The target is the phosphoserine phosphatase SerB from Lactobacillales, possibly just one domain of it: MKKVKGLLVMDVDSTLIMEEGIDLLGEEAGVGEQVASITERAMRGELDFEEALRERVALLKGLPETVLDTILGRIHFTPGAKELVAELHKRGYKVAVVSGGFHQTVDILAERLNLDYVKANHLEIINGKLTGRVLGE

The starting nanobody, numbered sequentially along the chain as the target is: QVKLQESGGGLVQPGESLTLSCAVSVRDASINGMGWYRQAPGKQREMVASIYSNGYINYLDSVKGRFTVSRDNTKNTVKLQMNSLKPEDTAIYYCNALVYRDGLSEKYWGQGTQVTVSS

Backbone model:
Amino acid sequence: MKKVKGLLVMDVDSTLIMEEGIDLLGEEAGVGEQVASITERAMRGELDFEEALRERVALLKGLPETVLDTILGRIHFTPGAKELVAELHKRGYKVAVVSGGFHQTVDILAERLNLDYVKANHLEIINGKLTGRVLGE
Amino acid sequence: QVKLQESGGGLVQPGESLTLSCAVSVRDASINGMGWYRQAPGKQREMVASIYSNGYINYLDSVKGRFTVSRDNTKNTVKLQMNSLKPEDTAIYYCNALVYRDGLSEKYWGQGTQVTVSS
């Protein structure tokens, strides 16, 4: 049993993957422009991070949860991401990711990269559809 | 506390089948995914099959069509049906659970069960 040397914490979007998950969801819902507008307002400081997240997710209300499978097929790992994680594990590190995305997709991507920990948001899904709400205060 | 209990490994001949089973128990948490990894001598541990709470299933390319993962959510049990076994499938197979608590998903591992496919 190897002793853990340390913990490396990384971002997912635009770091380990080439895409932004919320943007892909917005495109599938037909609200890409509205999502982009909210993101722009947040970048200008007009909304804090949590307010922007809630507003963008609200636009996804009614979207079938099968959309999550669709966007997983559109996501590409940054070249070398799997090799980086393997090397970090070889050196005795555990690897955690923090994402503004959602456990429903990020957990699957993390499994593909063999990551140790994931911290992300949680989409509320009832009867197979997104409710437009984020779970967990 | 998270507990994983594996069963079903063994020695078989090429072309035969095995079923692995793993019971996962958690307290004050939920399970976002369950699956199987394997590690052959001299190689790194690799994902074989994973099934997630939303029904998504992921397989290693070399086992697609031969292996089937399934989950019983009421018992938190994951099974791996391994058909048409080949010598290259020889490895220690580890049950894995992706446990969600307080916004964090964390991997937990079983002790491993040996699968040997001998000529």
């Amino acid at each position: 049993m190897k002793k853990v040397k340390g913990l490396l914490v990384m971002d997912v979007d635009s770091t380990l993957i080439m895409e932004e998950g919320i943007d892909l969801l917005g495109e599938e819902a037909g609200v890409g422009e509205q999502v982009a507008s909210i993101t722009e307002r947040a970048m200008r400081g007009e909304l804090d991070f949590e307010e922007a997240l809630r507003e963008r997710v609200a636009l996804l209300k009614g979207l079938p949860e099968t959309v999550l499978d669709t966007i997983l097929g559109r996501i590409h790992f940054t070249p070398g991401a799997k090799e980086l994680v393997a090397e970090l594990h070889k050196r005795g590190y555990k690897v955690a990711v923090v994402s503004g995305g959602f456990h429903q997709t990020v957990d699957i991507l993390a499994e593909r990269l063999n990551l140790d920990y994931v911290k992300a948001n949680h989409l509320e899904i009832i009867n197979g559809k997104l409710t437009g709400r984020v779970l967990g205060e | 506390q998270v507990k994983l209990q594996e069963s079903g490994g063994g020695l078989v001949q090429p072309g035969e089948s095995l079923t692995l089973s793993c019971a996962v128990s958690v307290r004050d948490a939920s399970i976002n995914g369950m699956g199987w990894y394997r590690q052959a001598p001299g190689k790194q541990r690799e994902m074989v099959a994973s099934i997630y709470s939303n029904g998504y299933i992921n397989y290693l390319d070399s086992v697609k069509g031969r292996f089937t993962v399934s989950r019983d959510n009421t018992k938190n049990t994951v099974k791996l049906q391994m058909n048409s076994l080949k010598p290259e499938d020889t490895a220690i197979y580890y049950c894995n659970a992706l446990v969600y608590r307080d916004g964090l998903s964390e991997k937990y591992w079983g002790q491993g069960t040996q699968v040997t496919v001998s000529s």

None of these binders has been made or assayed; all structures and binding effects are computed.

The first step, L104S, gives what is probably a worse binder, going by the prediction. It trades a hydrophobic CDR3 side chain for a small polar one. Neither version can be placed reliably on the target, so there are no contacts to explain the difference, and the starting design remains the incumbent.

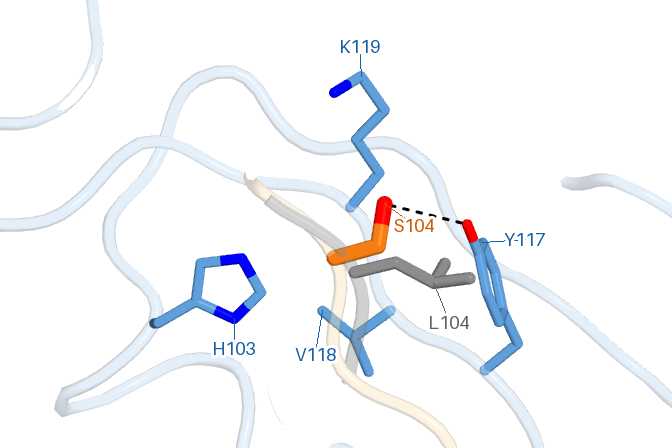
L104S near target His103 and Tyr117 to Lys119, with the old side chain gray, the new one orange and target residues blue. Throughout, dashed lines are the polar contacts of just the one model drawn; a bond that most other predictions lack is treated as absent in the text.

The bottom line on L98R/Y100Q is improved predicted binding, and the variant becomes the incumbent. The nanobody now has a well-defined pose. In CDR3, Arg98 lies against the target's Asp107, forms a salt bridge with Glu111 and hydrogen-bonds to the Leu115 backbone. Binder Gln100 rests on target His103 and hydrogen-bonds to His122. A cation suits this acidic helix face better than leucine would seem to, but the two substitutions share the credit.

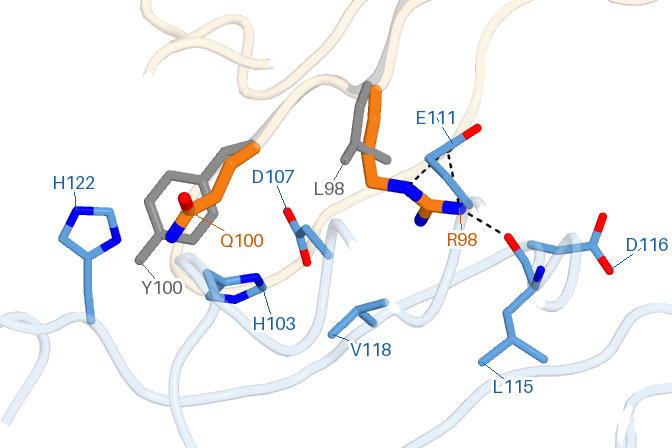
L98R/Y100Q with target His103, Asp107, Glu111, Leu115 and His122.

For this binder, Y52W/S105W/K107F is predicted to hinder binding severely, and the pose becomes uncertain. In the incumbent, Tyr52 of CDR2 sits on target Ile108 and Glu111. Binder Ser105 hydrogen-bonds to target Asp107, and binder Lys107 engages Glu111 and Asn114, while their backbones pair with target Val118 and Asp116, respectively. Large aromatics could disturb both the polar contacts and that pairing, though no single culprit is identified.

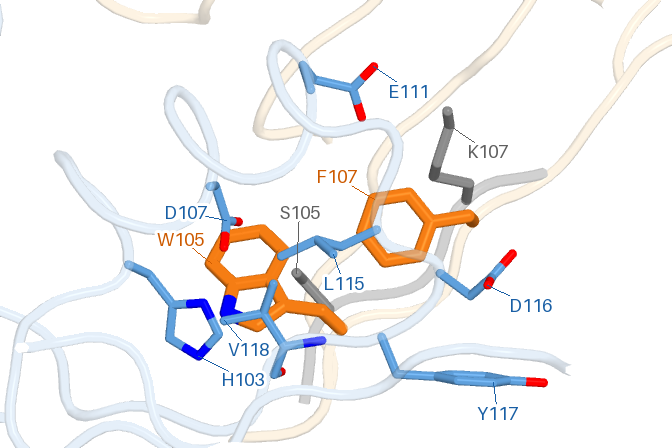
S105W and K107F laid onto the earlier pose, near target Asp107, Glu111, Asp116 and Val118.

The R98L/G103I variant's computed affinity appears far lower than the incumbent's, with no dependable pose. Restoring leucine removes the binder's Arg98 salt bridge to Glu111. Isoleucine adds a branched side chain where binder Gly103 makes backbone hydrogen bonds to target His103 and Ala120. The lost charge is a plausible cause, but this step cannot separate the two.

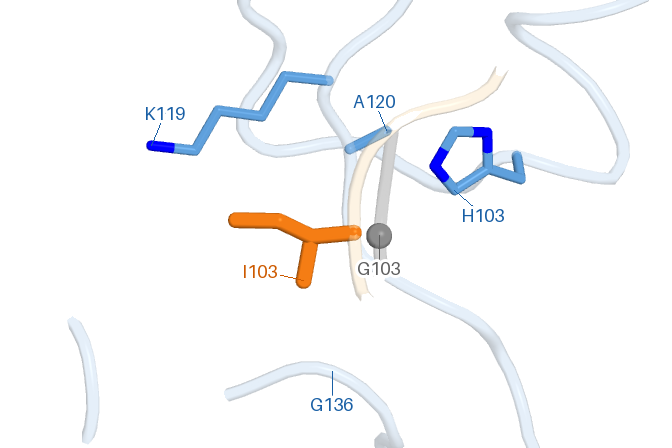
G103I with target His103, Lys119, Ala120 and Gly136.

Carrying S105M, the nanobody is expected to bind far worse than the incumbent, and it no longer docks convincingly. Here one substitution is enough. The binder's Ser105 hydrogen-bonds to Asp107 on the target helix while its backbone pairs with the strand at Val118. Methionine cannot replace the hydroxyl and is probably too long to fit between helix and strand.

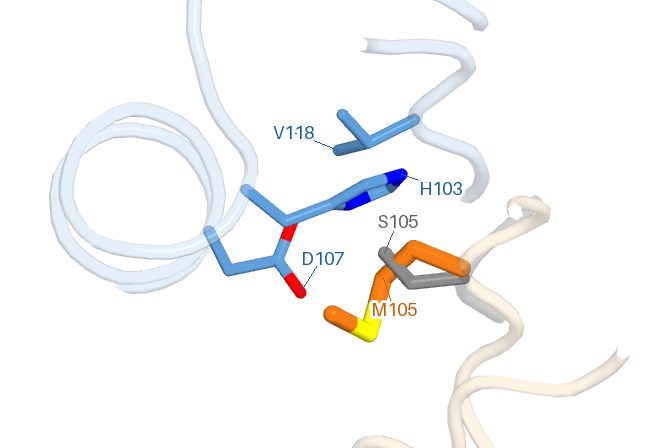
S105M laid onto the earlier pose, near target His103, Asp107 and Val118.

With N58Q/R98Y/K107T included, the binder is predicted to underperform the incumbent badly, and its placement is unresolved. Asn58 in CDR2 only grazes target Arg112, so there is little to lose there. The other two substitutions remove both of the binder's cationic partners for target Glu111, which seems the likelier problem.

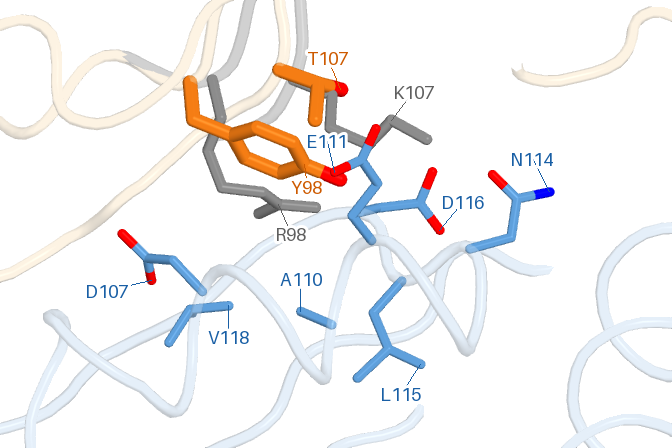
R98Y and K107T with target Asp107, Glu111, Asn114, Leu115 and Asp116.

G103S yields what is probably a far better binder in the model, and it takes over as incumbent. Binder Ser103 keeps the glycine's backbone bonds to target His103 and Ala120, adds a hydrogen bond to Lys119 and touches Glu137. Elsewhere, binder Asp102 gives up a backbone bond to Lys119, and binder Asn58 gains a hydrogen bond to Arg112. The hydroxyl seems to exploit an unused polar site, and serine may also stiffen the loop.

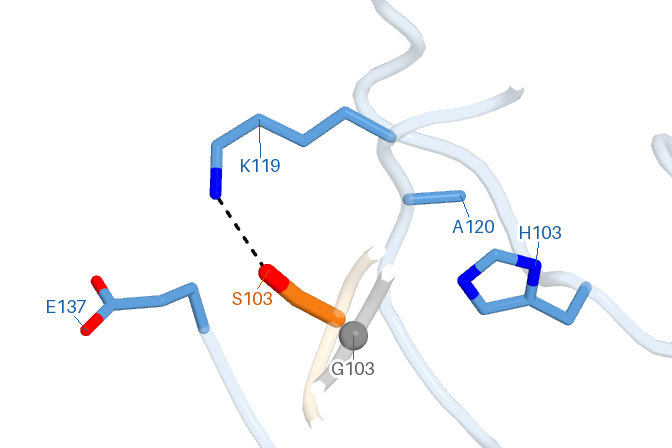
G103S with target His103, Lys119, Ala120 and Glu137.

For Y52F, the bottom line is essentially unaffected predicted binding, so the incumbent stays. The binder's Tyr52 hydrogen-bonds to the backbone of target His103 and leans on Gln104 and Ile108. Phenylalanine loses that bond and settles against target Asp107, Ile108 and Glu111. The ring's contact with Ile108, common to both, appears to matter more than the hydroxyl.

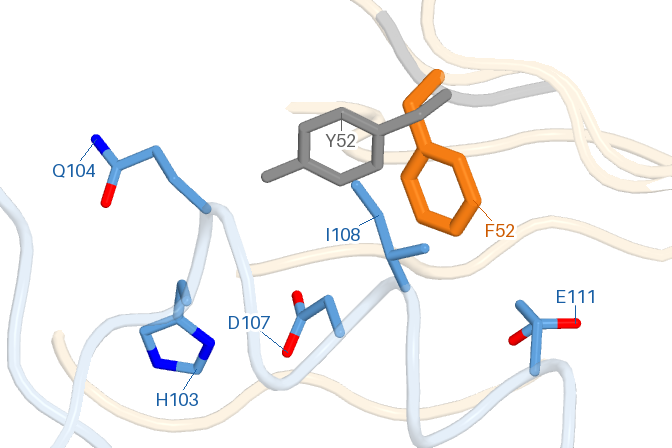
Y52F with target His103, Gln104, Asp107, Ile108 and Glu111.

In this binder, N58V is expected to hinder binding and is not kept. Valine still touches target Arg112 but cannot hydrogen-bond to it as Asn58 does, and the binder's nearby Tyr56 loses its own bond to that arginine. In this background, nonpolar contact apparently does not make up for the loss.

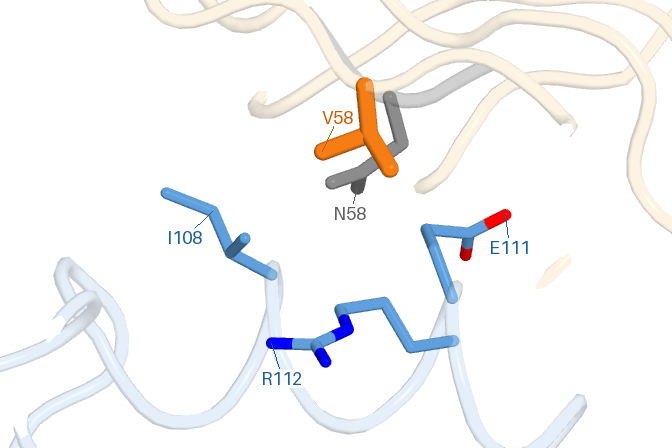
N58V with target Ile108, Glu111 and Arg112.

The N58D variant's modelled affinity seems about the same as the incumbent's, which stands. The hydrogen bond to target Arg112 becomes a salt bridge. That looks like an upgrade, but the cost of desolvating a carboxylate, with target Glu111 nearby, may cancel the gain.

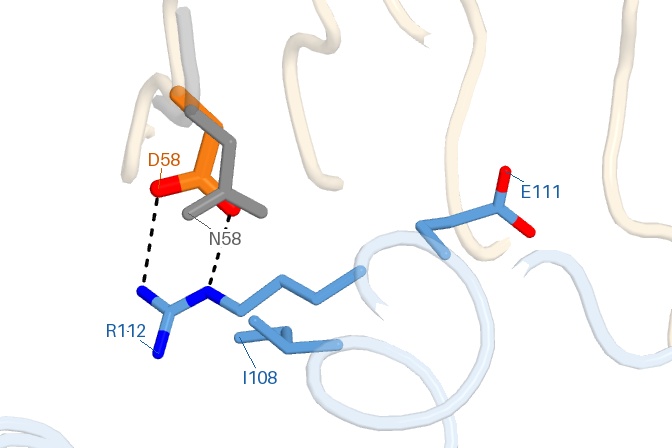
N58D with target Ile108, Glu111 and Arg112.

Bearing Y56N/R98G/L104V, the nanobody is predicted to bind much worse than the incumbent and has no trustworthy pose. All three side chains shrink. The binder's Tyr56 covers target Asp69, Leu72 and Ile108 and hydrogen-bonds to Arg112, a span asparagine is unlikely to match. Glycine erases the Arg98 side-chain contacts, and valine shortens binder Leu104 where it meets Lys119. The blame cannot be apportioned.

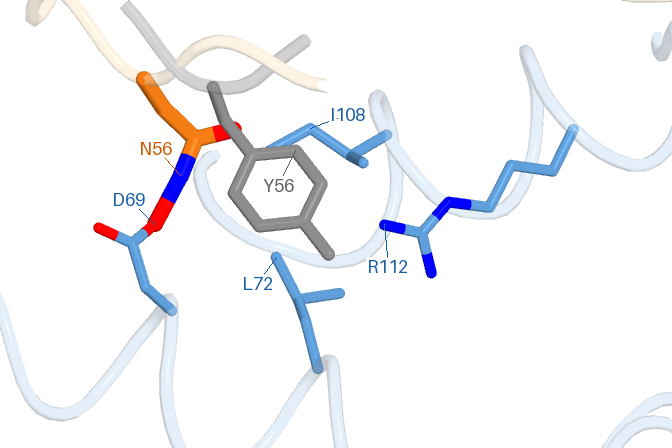
Y56N with target Asp69, Leu72, Ile108 and Arg112.

As long as S105F is included, the binder should fall far short of the incumbent, according to the prediction. The pose dissolves, as it does with methionine here. A second bulky side chain unable to hydrogen-bond to target Asp107 strengthens the inference that this position needs something small and polar.

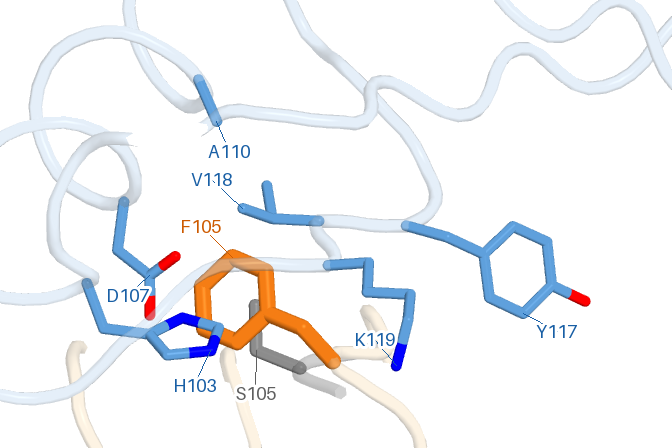
S105F laid onto the earlier pose, near target His103, Asp107, Ala110 and Val118.

Q100N comes out of the calculation as probably a far worse binder and is discarded. In the current incumbent, Gln100 simply rests on target His103. Asparagine, one methylene shorter, hydrogen-bonds to His122 but leaves His103, and binder Asn58 loses its bond to Arg112. Contact with His103 may be worth more than the new bond, although these changes hardly explain so large a drop.

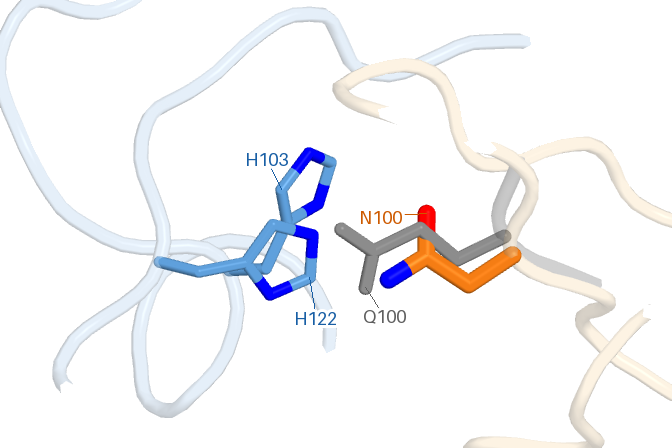
Q100N with target His103 and His122.

The bottom line on Y52F/N58V/K107R is better predicted binding, making it the new incumbent. Binder Phe52 lies on target Asp107, Ile108 and Glu111, and Val58 touches Arg112. Binder Lys107 had a salt bridge to Glu111 and a backbone bond to Asp116. Arginine instead forms a salt bridge with Asp116 and hydrogen-bonds to the Leu115 backbone, keeping the bond to Asn114. Meanwhile, binder Tyr56 loses its bond to Arg112, and framework Tyr37 lets go of Asn114 and the Glu111 backbone. Since Y52F alone is neutral and N58V alone is unfavorable, the arginine is a tempting explanation, but it is never tried by itself and the three may act together.

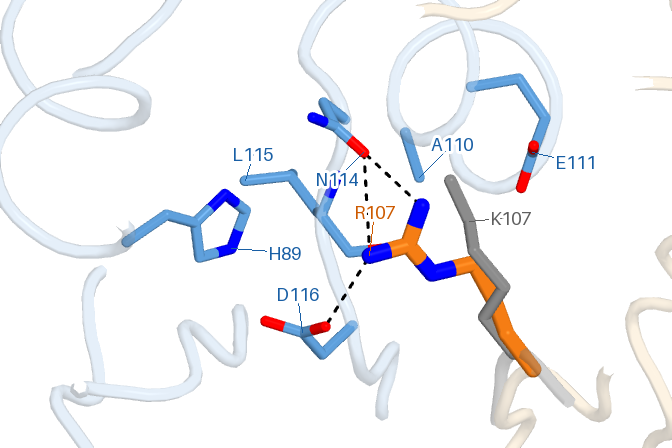
K107R with target Glu111, Asn114, Leu115 and Asp116.

For this nanobody, L104W is predicted to be roughly binding-neutral, and leucine stays. The binder's Leu104 touches target Lys119, whereas tryptophan spreads across Tyr117, Val118 and Lys119. There is evidently room on this side of the strand, but covering more of it brings no clear benefit.

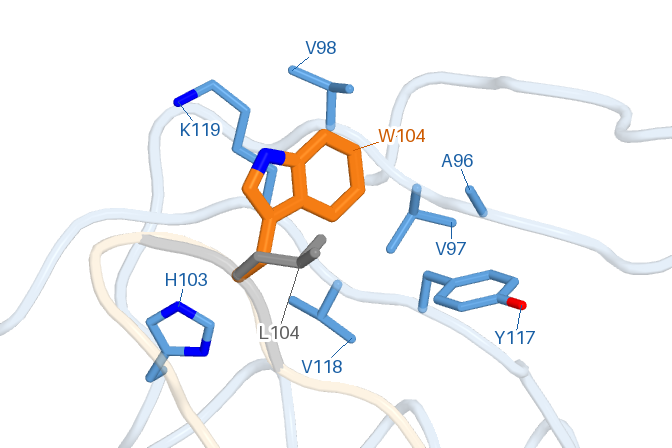
L104W with target Tyr117, Val118 and Lys119.

The Q100R/S103I/R107K variant's predicted affinity looks lower than the incumbent's, so it is set aside. Binder Arg100 keeps contact with target His103 and adds a hydrogen bond to His122. Binder Ile103 retains its backbone bonds and touches Lys119 and Gly136, but lacks serine's hydrogen bond to Lys119. Binder Lys107 returns to Glu111, abandoning the Asp116 salt bridge, while binder Tyr37 regains its earlier contacts and binder Asn96 bonds to Glu111. The losses at positions 103 and 107 may outweigh these gains. The pose survives Ile103, which suggests that the earlier R98L/G103I collapse owes more to losing Arg98.

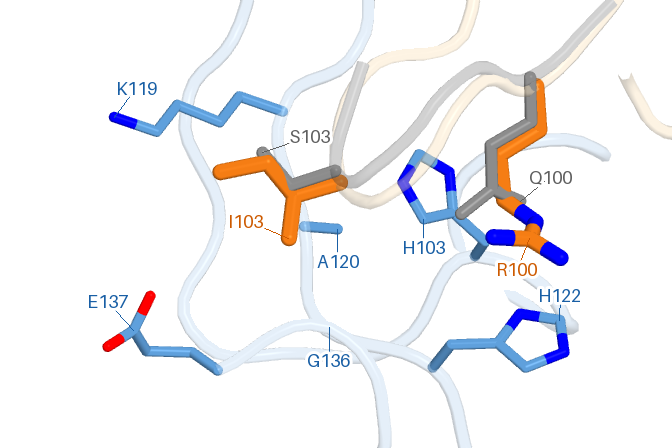
S103I and Q100R with target His103, Lys119, Ala120, His122 and Gly136.

With N32R/R98E/Q100T, the binder is expected to bind far worse than the incumbent and cannot be placed with any certainty. Asn32 in CDR1 normally hydrogen-bonds to target Asp107, and threonine may be too short to replace binder Gln100 on His103. Most suspect is Glu98, which would put a negative charge beside target Asp107 and Glu111, though its effect is not isolated.

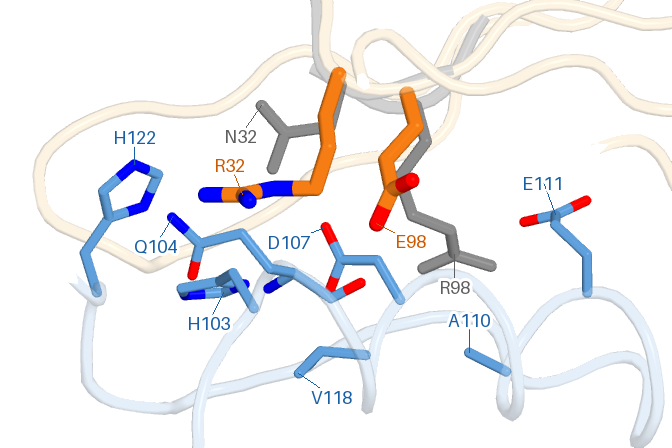
R98E and N32R laid onto the earlier pose, near target His103, Asp107 and Glu111.

The best design overall carries Y52F/N58V/L98R/Y100Q/G103S/K107R. It is predicted to bind far better than the start, through a confidently modelled interface: QVKLQESGGGLVQPGESLTLSCAVSVRDASINGMGWYRQAPGKQREMVASIFSNGYIVYLDSVKGRFTVSRDNTKNTVKLQMNSLKPEDTAIYYCNARVQRDSLSERYWGQGTQVTVSS

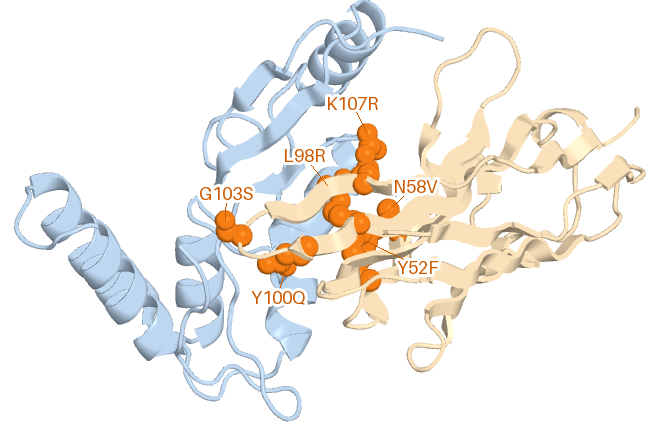
The final complex, with the target pale blue, the binder pale orange and side chains that differ from the start as orange spheres.

On this target, the predictions favor a CDR3 that pairs its backbone with Val118 and Ala120 and brings positive charge to the acidic surface alongside. Binder Arg98 serves target Asp107 and Glu111, and every variant that replaces it loses the pose, albeit always alongside other substitutions. Binder Arg107 serves the loop from Asn114 to Asp116. The clearest single-residue preferences are for serine at binder position 105, facing Asp107, serine at 103, reaching Lys119, and glutamine at 100, long enough to rest on His103. Position 104 takes leucine or tryptophan equally well.

In CDR2, the favored design sets aromatic rings at 52 and 56 against target Ile108, with the hydroxyl at 52 dispensable. Position 58, facing Arg112, accepts asparagine or aspartate, while valine does well only in combination. Binder Asn32, Tyr37, Gln44 and Glu106 complete the interface at target Asp107, Glu111, Ala86 and Lys90, and Tyr117, respectively. The predictions argue against bulk at binder position 105, a shorter amide at 100 and a neutral or acidic residue at 98, and they show that an extra contact or salt bridge need not improve a design.